# Substitutions in a minibinder designed against a SnoaL-like polyketide cyclase

The target was a SnoaL-like polyketide cyclase from Planctomycetaceae.

Target sequence: MGNTQTATSFMQMVTAGNIQQAYDEYVSDNFIHHNIYYPGDREALLTAMIENHEQFPSKILDIKRTISENDLVMVHSLIKLDTEHDGVAAVHIFRFENDQIAELWDMTQAIDLDSPNENGLI

Starting binder sequence: DRARRKAYSRAYEIYQQLQGLYYKSAKEAEESSSGKRKAEAEALVEKYKGLIEDAKRMHNELRAMGR

In silico complex, binder last:
């Protein structure tokens, strides 16, 4: 399984609620992340994702495109908390070591349907 | 219904911000060498925990209104 497929499978699995399994299969023991709301260690983000799924168990993930370069994979997606949410445009950048996810940067911007830009945020 | 959907999105953003404040205060409470700063951080931890629960309720109410 290539790094791009690992990145998209990880995102699909965590969205479906199989978060511990996704970490067990795909995420390095030495994983670090850059989400500003949580401590930067592996277990902090794992716990945060589990708690987020408990609050929002019906998220919708729509992966729009991927880009890969060396050990980096970027996934650009639309994520909705549920059918009542307009969603966010998300960018997830994964760095790989030994075919496992070793580092994550994530950035989101809320969808604003009142934007003057007819092309939308994503 | 547009106002409700905007409120739903903003409620989630507030929820995330409260989580960040909670973890910042928890780290300060754990790492502080000052008894006064530690006590202040612990009080903030409890405050933000309560606000997170309030935000969860608000979000659930906004979601239900959309059904």

All structures and effects on binding described here were computational predictions, not measurements.

## Glutamate 13 to glutamine, glutamine 16 to tyrosine and glutamine 17 to aspartate

In the binder's first helix, Glu13 grazed target Ala110, while Gln16 rested against target Tyr37 and Gln17 brushed it. Replacing all three was predicted to be very harmful. The mutant could not be placed reliably, and the starting design remained the baseline.

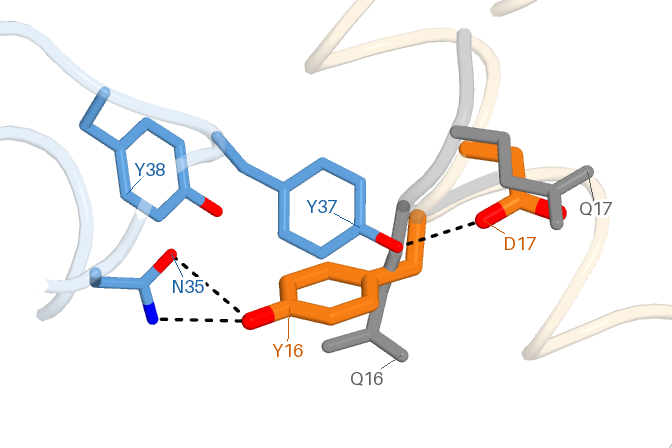
Glutamine 16 to tyrosine and glutamine 17 to aspartate near target Tyr37 and Tyr38, with old side chains gray, new ones orange and target residues blue. Here and below, any dashes link polar atoms that lie close in one sampled model; the discussion ignores those that don't recur across predictions.

## Glutamine 17 to phenylalanine

Binder Gln17, in marginal contact with target Tyr37, was now replaced alone. The predicted effect was severely harmful. The new ring still only grazed Tyr37, and binder Arg5 stopped packing against target Glu84, changes that hardly explained so large a loss.

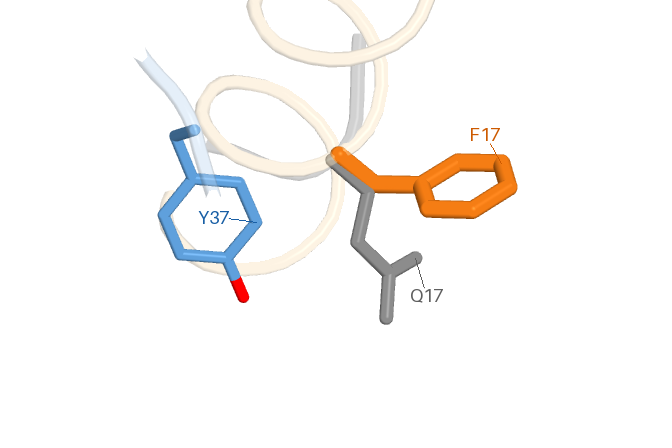
Glutamine 17 to phenylalanine beside target Tyr37.

## Glutamate 13 to arginine, glutamine 16 to tyrosine and glycine 20 to asparagine

Binder Glu13 skimmed target Ala110, Gln16 lay against target Tyr37, and Gly20 just reached that ring. These substitutions were predicted to be very harmful and left no dependable pose. Larger residues may have crowded Tyr37.

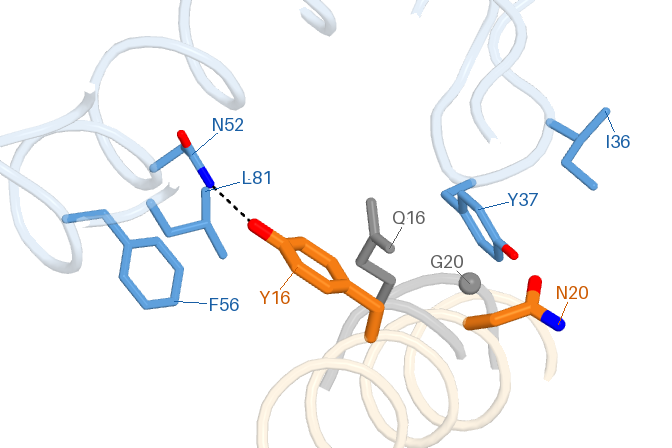
Glutamine 16 to tyrosine and glycine 20 to asparagine near target Ile36 and Tyr37.

## Arginine 2 to lysine, glutamate 13 to serine and tyrosine 15 to lysine

Binder Arg2 formed a salt bridge with target Asp114, Glu13 grazed target Ala110, and Tyr15 lightly touched target Gln55 and Phe56. The combination was predicted to be strongly harmful.

Lys2 kept the salt bridge, Ser13 made no lasting contact, and Lys15 packed and hydrogen-bonded with Gln55. However, hydrogen bonds from binder Gln19 to target Tyr38 and binder Asn60 to Gln55 disappeared, perhaps outweighing the gain.

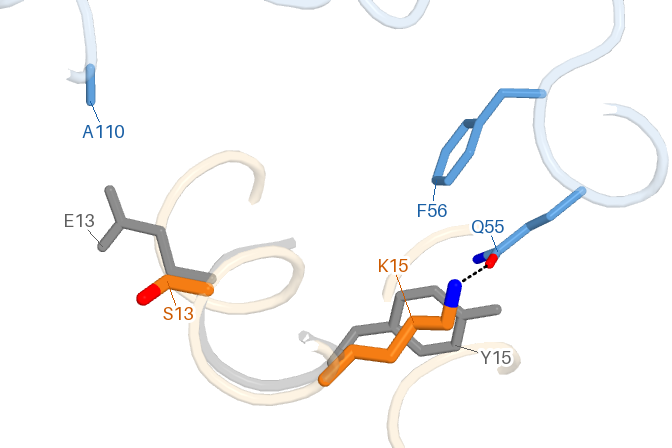
Tyrosine 15 to lysine and glutamate 13 to serine, with target Gln55, Phe56 and Ala110.

## Glutamine 19 to histidine, glycine 20 to alanine and arginine 67 to glutamine

Binder Gln19 packed and hydrogen-bonded with target Tyr38, Gly20 brushed target Tyr37, and the terminal Arg67 had no stable partner. This mutant was predicted to be helpful and became the baseline.

His19 retained the packing without the hydrogen bond, Ala20 settled against Tyr37, and Gln67 stayed free. Alanine's methyl group may have filled a gap while steadying the helix, although no substitution was tested separately.

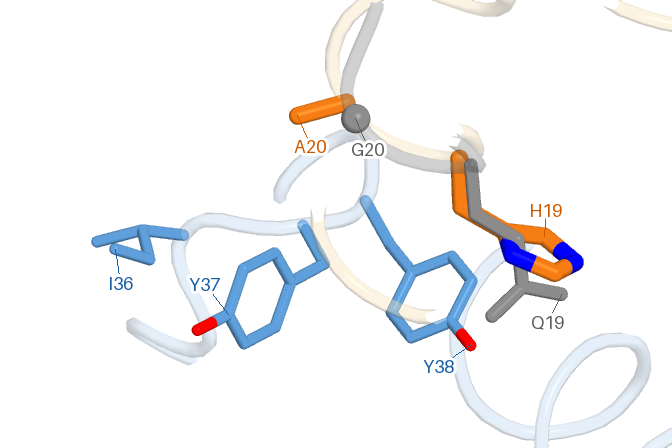
Glutamine 19 to histidine and glycine 20 to alanine beside target Tyr37 and Tyr38.

## Tyrosine 15 to phenylalanine

In the new baseline, binder Tyr15 leaned on target Phe56. Removing its hydroxyl was predicted to be harmless, though without clear benefit, and was not carried forward. Phe15 made the same contact, suggesting that the ring sufficed.

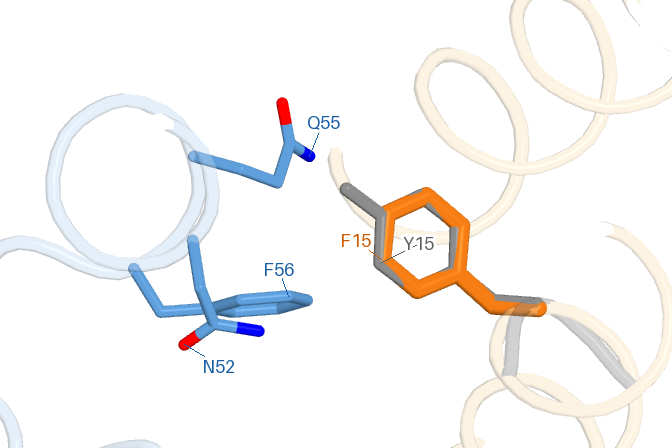
Tyrosine 15 to phenylalanine near target Gln55 and Phe56.

## Tyrosine 15 to aspartate, tyrosine 23 to tryptophan and arginine 63 to asparagine

Binder Tyr15 met target Phe56, and Tyr23 covered target Tyr38 and Pro39. Arg63, in the second helix, hydrogen-bonded to the backbone of target Gln55 and lay against target Asp82 in a salt bridge. The prediction was very harmful, with no trustworthy pose. Losing an aromatic ring and a charge pair could both have contributed.

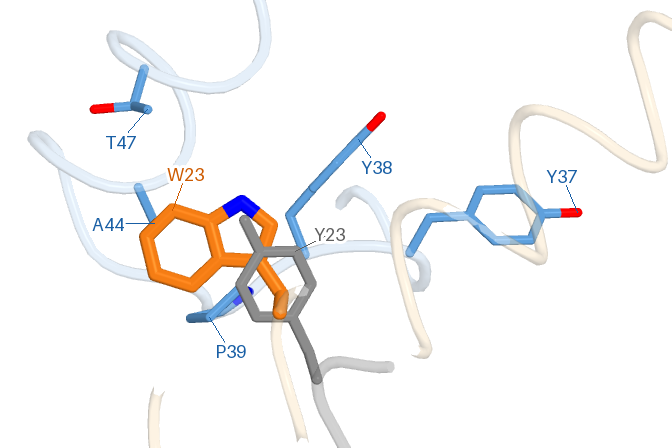
Tyrosine 23 to tryptophan near target Tyr38 and Pro39.

## Arginine 5 to methionine, lysine 6 to tyrosine and asparagine 60 to histidine

Binder Arg5 hydrogen-bonded to the backbone of target Thr83 and Glu84, packed against Glu84 and Asp86, and paired with Asp86's charge. Binder Lys6 formed a salt bridge with target Asp114, and Asn60 hydrogen-bonded to target Gln55. Replacing them was predicted to be highly harmful.

Met5 lay against target Glu84 and His85, Tyr6 had no steady partner, and His60 only skimmed Gln55. Binder Tyr8 traded target Glu84 for Leu81, and binder Arg63 lost its packing with target Asp82. Nonpolar contact probably could not replace charge pairing on this acidic surface.

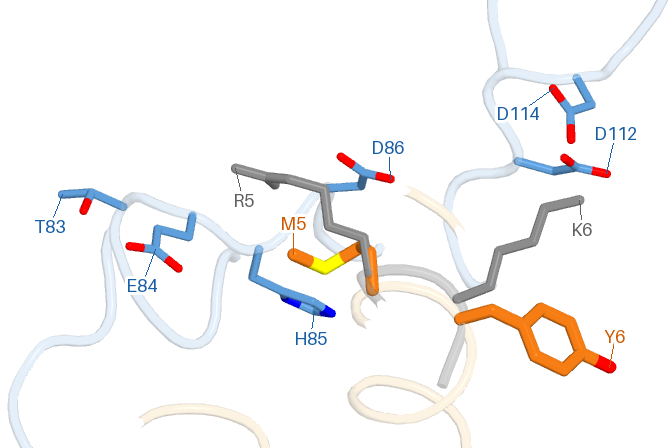
Arginine 5 to methionine and lysine 6 to tyrosine, with target Glu84, Asp86 and Asp114.

## Arginine 5 to asparagine, tyrosine 12 to glutamine and arginine 63 to methionine

Binder Arg5 and Arg63 paired with target Asp86 and Asp82, respectively, while Tyr12 hydrogen-bonded to target Asn52 and nestled against Phe56 and Leu81. The substitutions were predicted to be very harmful. No reliable complex emerged, plausibly because charges and a well-packed ring went together.

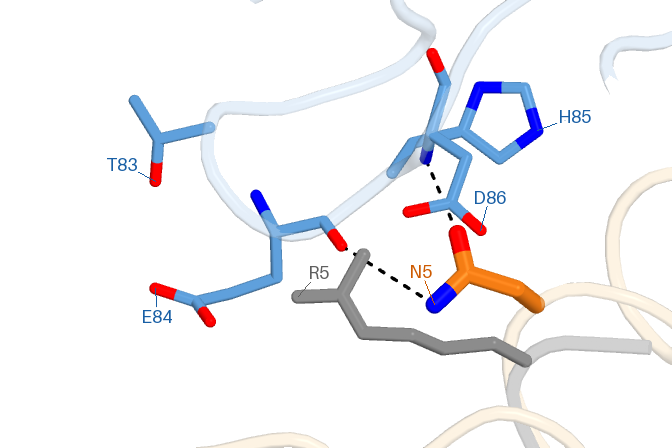
Arginine 5 to asparagine beside target Thr83, Glu84, His85 and Asp86.

## Tyrosine 8 to histidine, glutamine 16 to tyrosine and lysine 56 to glutamine

Binder Tyr8 hydrogen-bonded to target Asp82 and lay along Asp82, Glu84 and His85. Binder Gln16 met target Tyr37, and Lys56 held target Gln55 through packing and a backbone hydrogen bond. A severely harmful effect was predicted, and the pose was uncertain. Histidine may have been too short to replace Tyr8, but Tyr16 had also appeared in earlier unfavorable mutants.

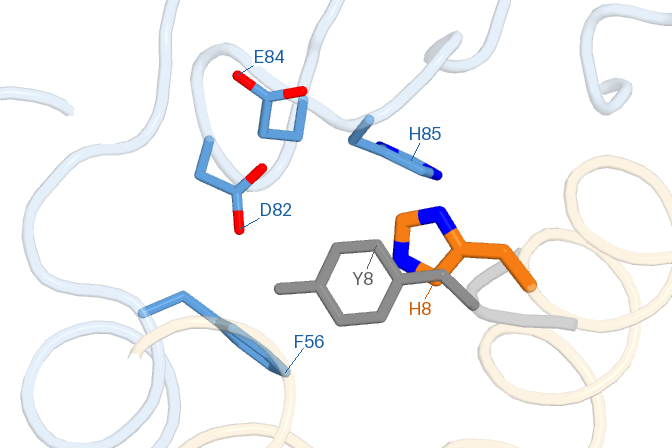
Tyrosine 8 to histidine near target Asp82, Glu84 and His85.

## Arginine 5 to tyrosine, tyrosine 8 to asparagine and glutamine 17 to leucine

Binder Arg5 and Tyr8 both gripped the target loop from Asp82 to Asp86, whereas Gln17 grazed target Tyr37. This set was predicted to be very harmful. The binder had no convincing placement, possibly because its hold on that loop was disrupted.

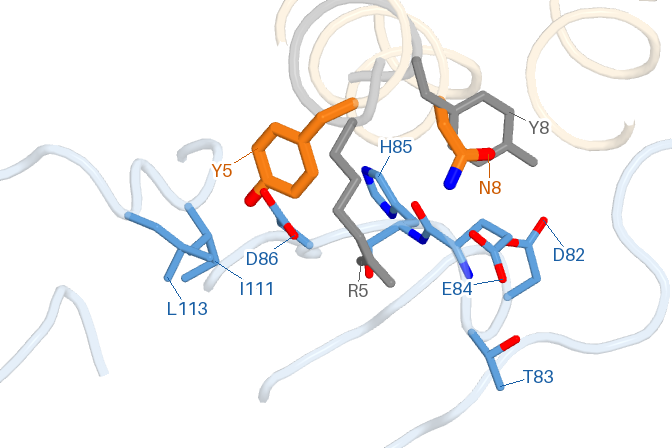
Arginine 5 to tyrosine and tyrosine 8 to asparagine, overlaid on the baseline pose near target Asp82 to Asp86.

## Tyrosine 15 to leucine, glutamine 17 to arginine and arginine 63 to leucine

Binder Tyr15 contacted target Phe56, Gln17 brushed target Tyr37, and Arg63 linked target Gln55 and Asp82. The mutant was predicted to be strongly harmful and lacked a credible pose. Leucine could not supply Arg63's salt bridge, one of several possible causes.

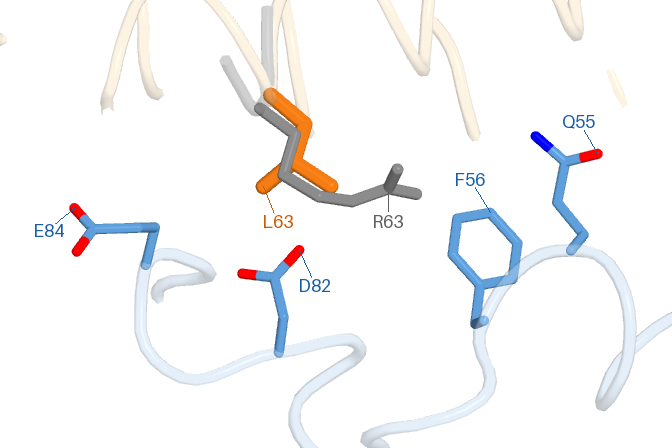
Arginine 63 to leucine near target Gln55 and Asp82.

## Lysine 6 to methionine, tyrosine 12 to phenylalanine and glutamate 13 to serine

Binder Lys6 paired with target Asp114, Tyr12 bridged target Asn52, Phe56 and Leu81, and Glu13 skimmed target Ala110. Together the substitutions were predicted to be very harmful.

Met6 only brushed Asp114, Phe12 kept its packing without the Asn52 hydrogen bond, and Ser13 lost contact. Binder Arg2 gained packing against Asp114, but Arg5 loosened from target Thr83 and Glu84. The missing polar interactions were a likely cause.

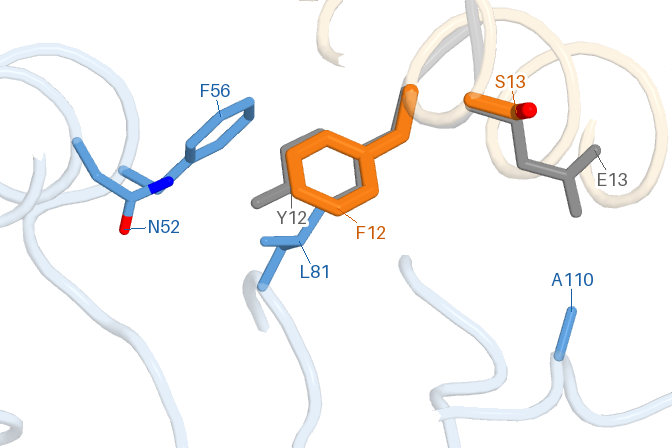
Tyrosine 12 to phenylalanine and glutamate 13 to serine, with target Asn52, Phe56, Leu81 and Ala110.

## Arginine 4 to lysine, serine 9 to alanine and glutamate 13 to leucine

Binder Arg4 formed a salt bridge with target Glu84, Ser9 hydrogen-bonded to target His85, and Glu13 grazed target Ala110. The predicted effect was highly harmful, leaving the pose unresolved. Loss of the serine hydroxyl may have contributed.

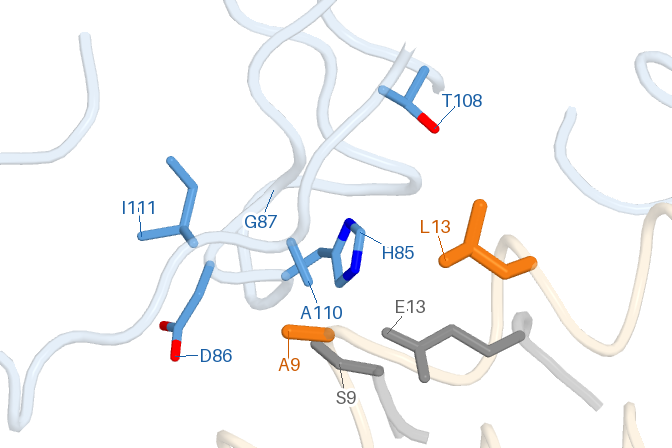
Serine 9 to alanine and glutamate 13 to leucine near target His85 and Ala110.

## Tyrosine 15 to histidine

Binder Tyr15, resting against target Phe56, was given a different ring. This was predicted to be very harmful. His15 made no persistent contact, and binder Arg63 lost its packing with target Asp82. Since phenylalanine was tolerated, histidine was probably too small or too polar.

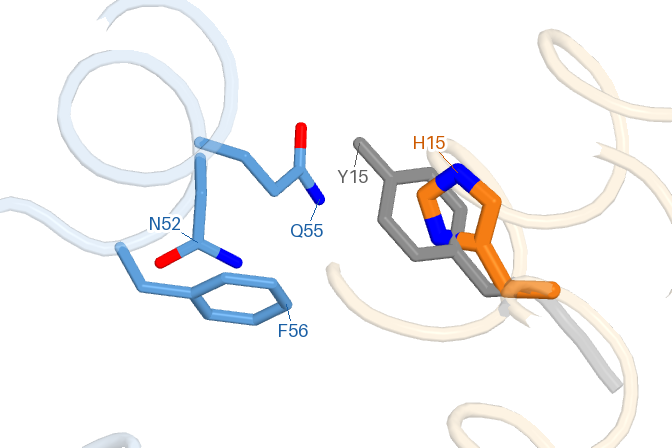
Tyrosine 15 to histidine near target Gln55 and Phe56.

## Tyrosine 23 to glutamate

Binder Tyr23 lay across target Tyr38 and Pro39. Its substitution was predicted to be severely harmful, and no dependable pose remained. A carboxylate presumably suited these largely nonpolar rings poorly.

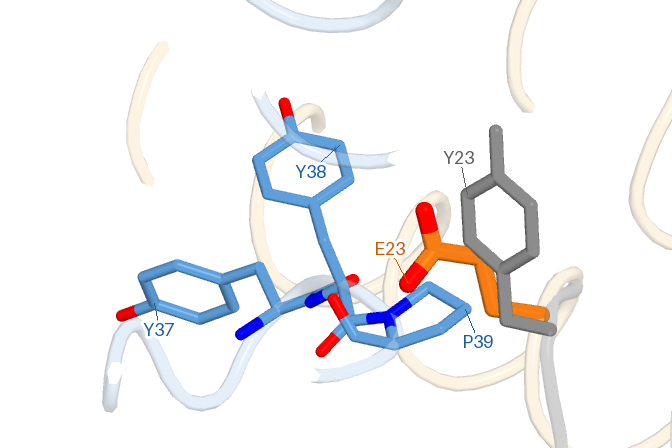
Tyrosine 23 to glutamate, overlaid on the baseline pose beside target Tyr38 and Pro39.

## Glycine 66 to methionine

Binder Gly66, at the end of the second helix, just reached target Glu84. Methionine was predicted to be harmful, though less so than the other losses. It packed against Glu84, but binder Arg4 lost its salt bridge there, and binder Arg5 and Arg63 lost hydrogen bonds to the backbone of target Thr83 and Gln55, respectively. The added bulk may have displaced these arginines.

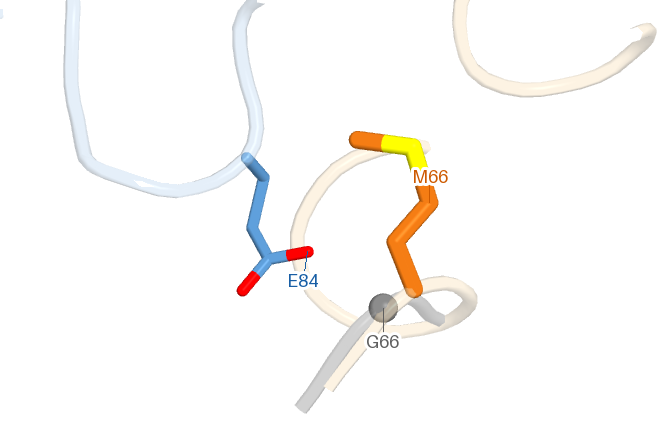
Glycine 66 to methionine beside target Glu84.

## Histidine 59 to methionine

Binder His59, in the second helix, lay against target Phe56. The substitution was predicted to be helpful and was retained. Met59 kept that contact, although binder Tyr15 lost it, and binder Lys56 and Arg63 lost backbone hydrogen bonds with target Gln55. The contacts alone did not explain the gain, but a flexible, nonpolar side chain may have fitted Phe56 better.

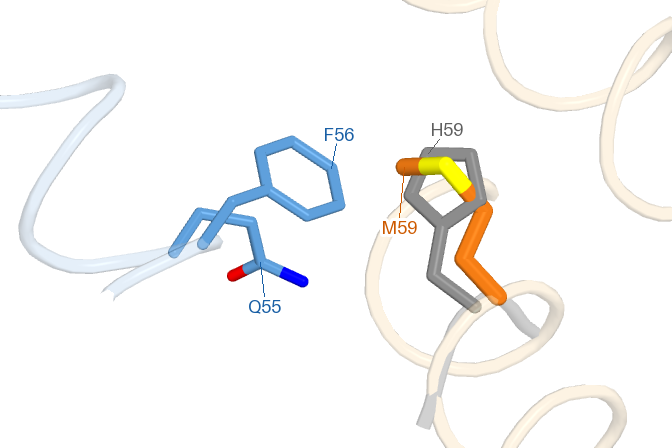
Histidine 59 to methionine near target Gln55 and Phe56.

## The resulting design and the target's preferences

The best design carried glutamine 19 to histidine, glycine 20 to alanine, histidine 59 to methionine and arginine 67 to glutamine. Its interface was modelled confidently, and it was predicted to bind far better than the starting design.

Final binder sequence: DRARRKAYSRAYEIYQQLHALYYKSAKEAEESSSGKRKAEAEALVEKYKGLIEDAKRMMNELRAMGQ

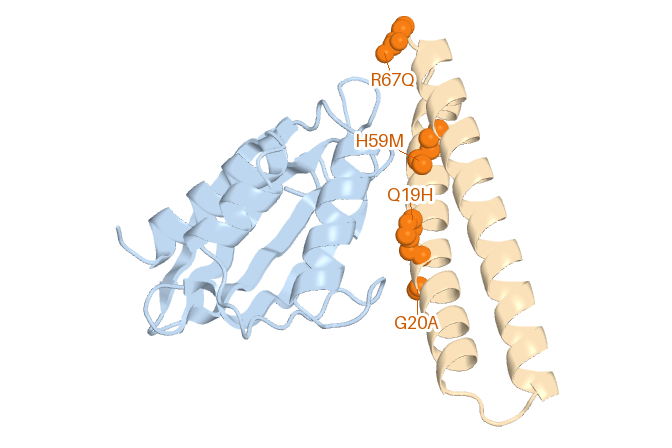
The final complex, with the target pale blue, the binder pale orange and side chains that differ from the start as orange spheres.

The predictions favored basic binder residues facing the target's acidic loops: Arg4, Arg5 and Arg63 at Asp82, Glu84 and Asp86, and Arg2 and Lys6 at Asp114. They also favored keeping binder Tyr8, Tyr12 and Asn60, which hydrogen-bonded to target Asp82, Asn52 and Gln55, respectively. This evidence came from combined substitutions.

Around target Phe56, the predictions favored methionine at binder position 59 and tyrosine or phenylalanine at 15. Along target Tyr37 to Pro39, they favored keeping binder Gln16 and Tyr23, with His19 and a small Ala20 introduced together. They argued against binder Phe17, His15, Glu23 and Met66, each harmful alone in the models, and more tentatively against Tyr16 or exchanging salt bridges for nonpolar contact.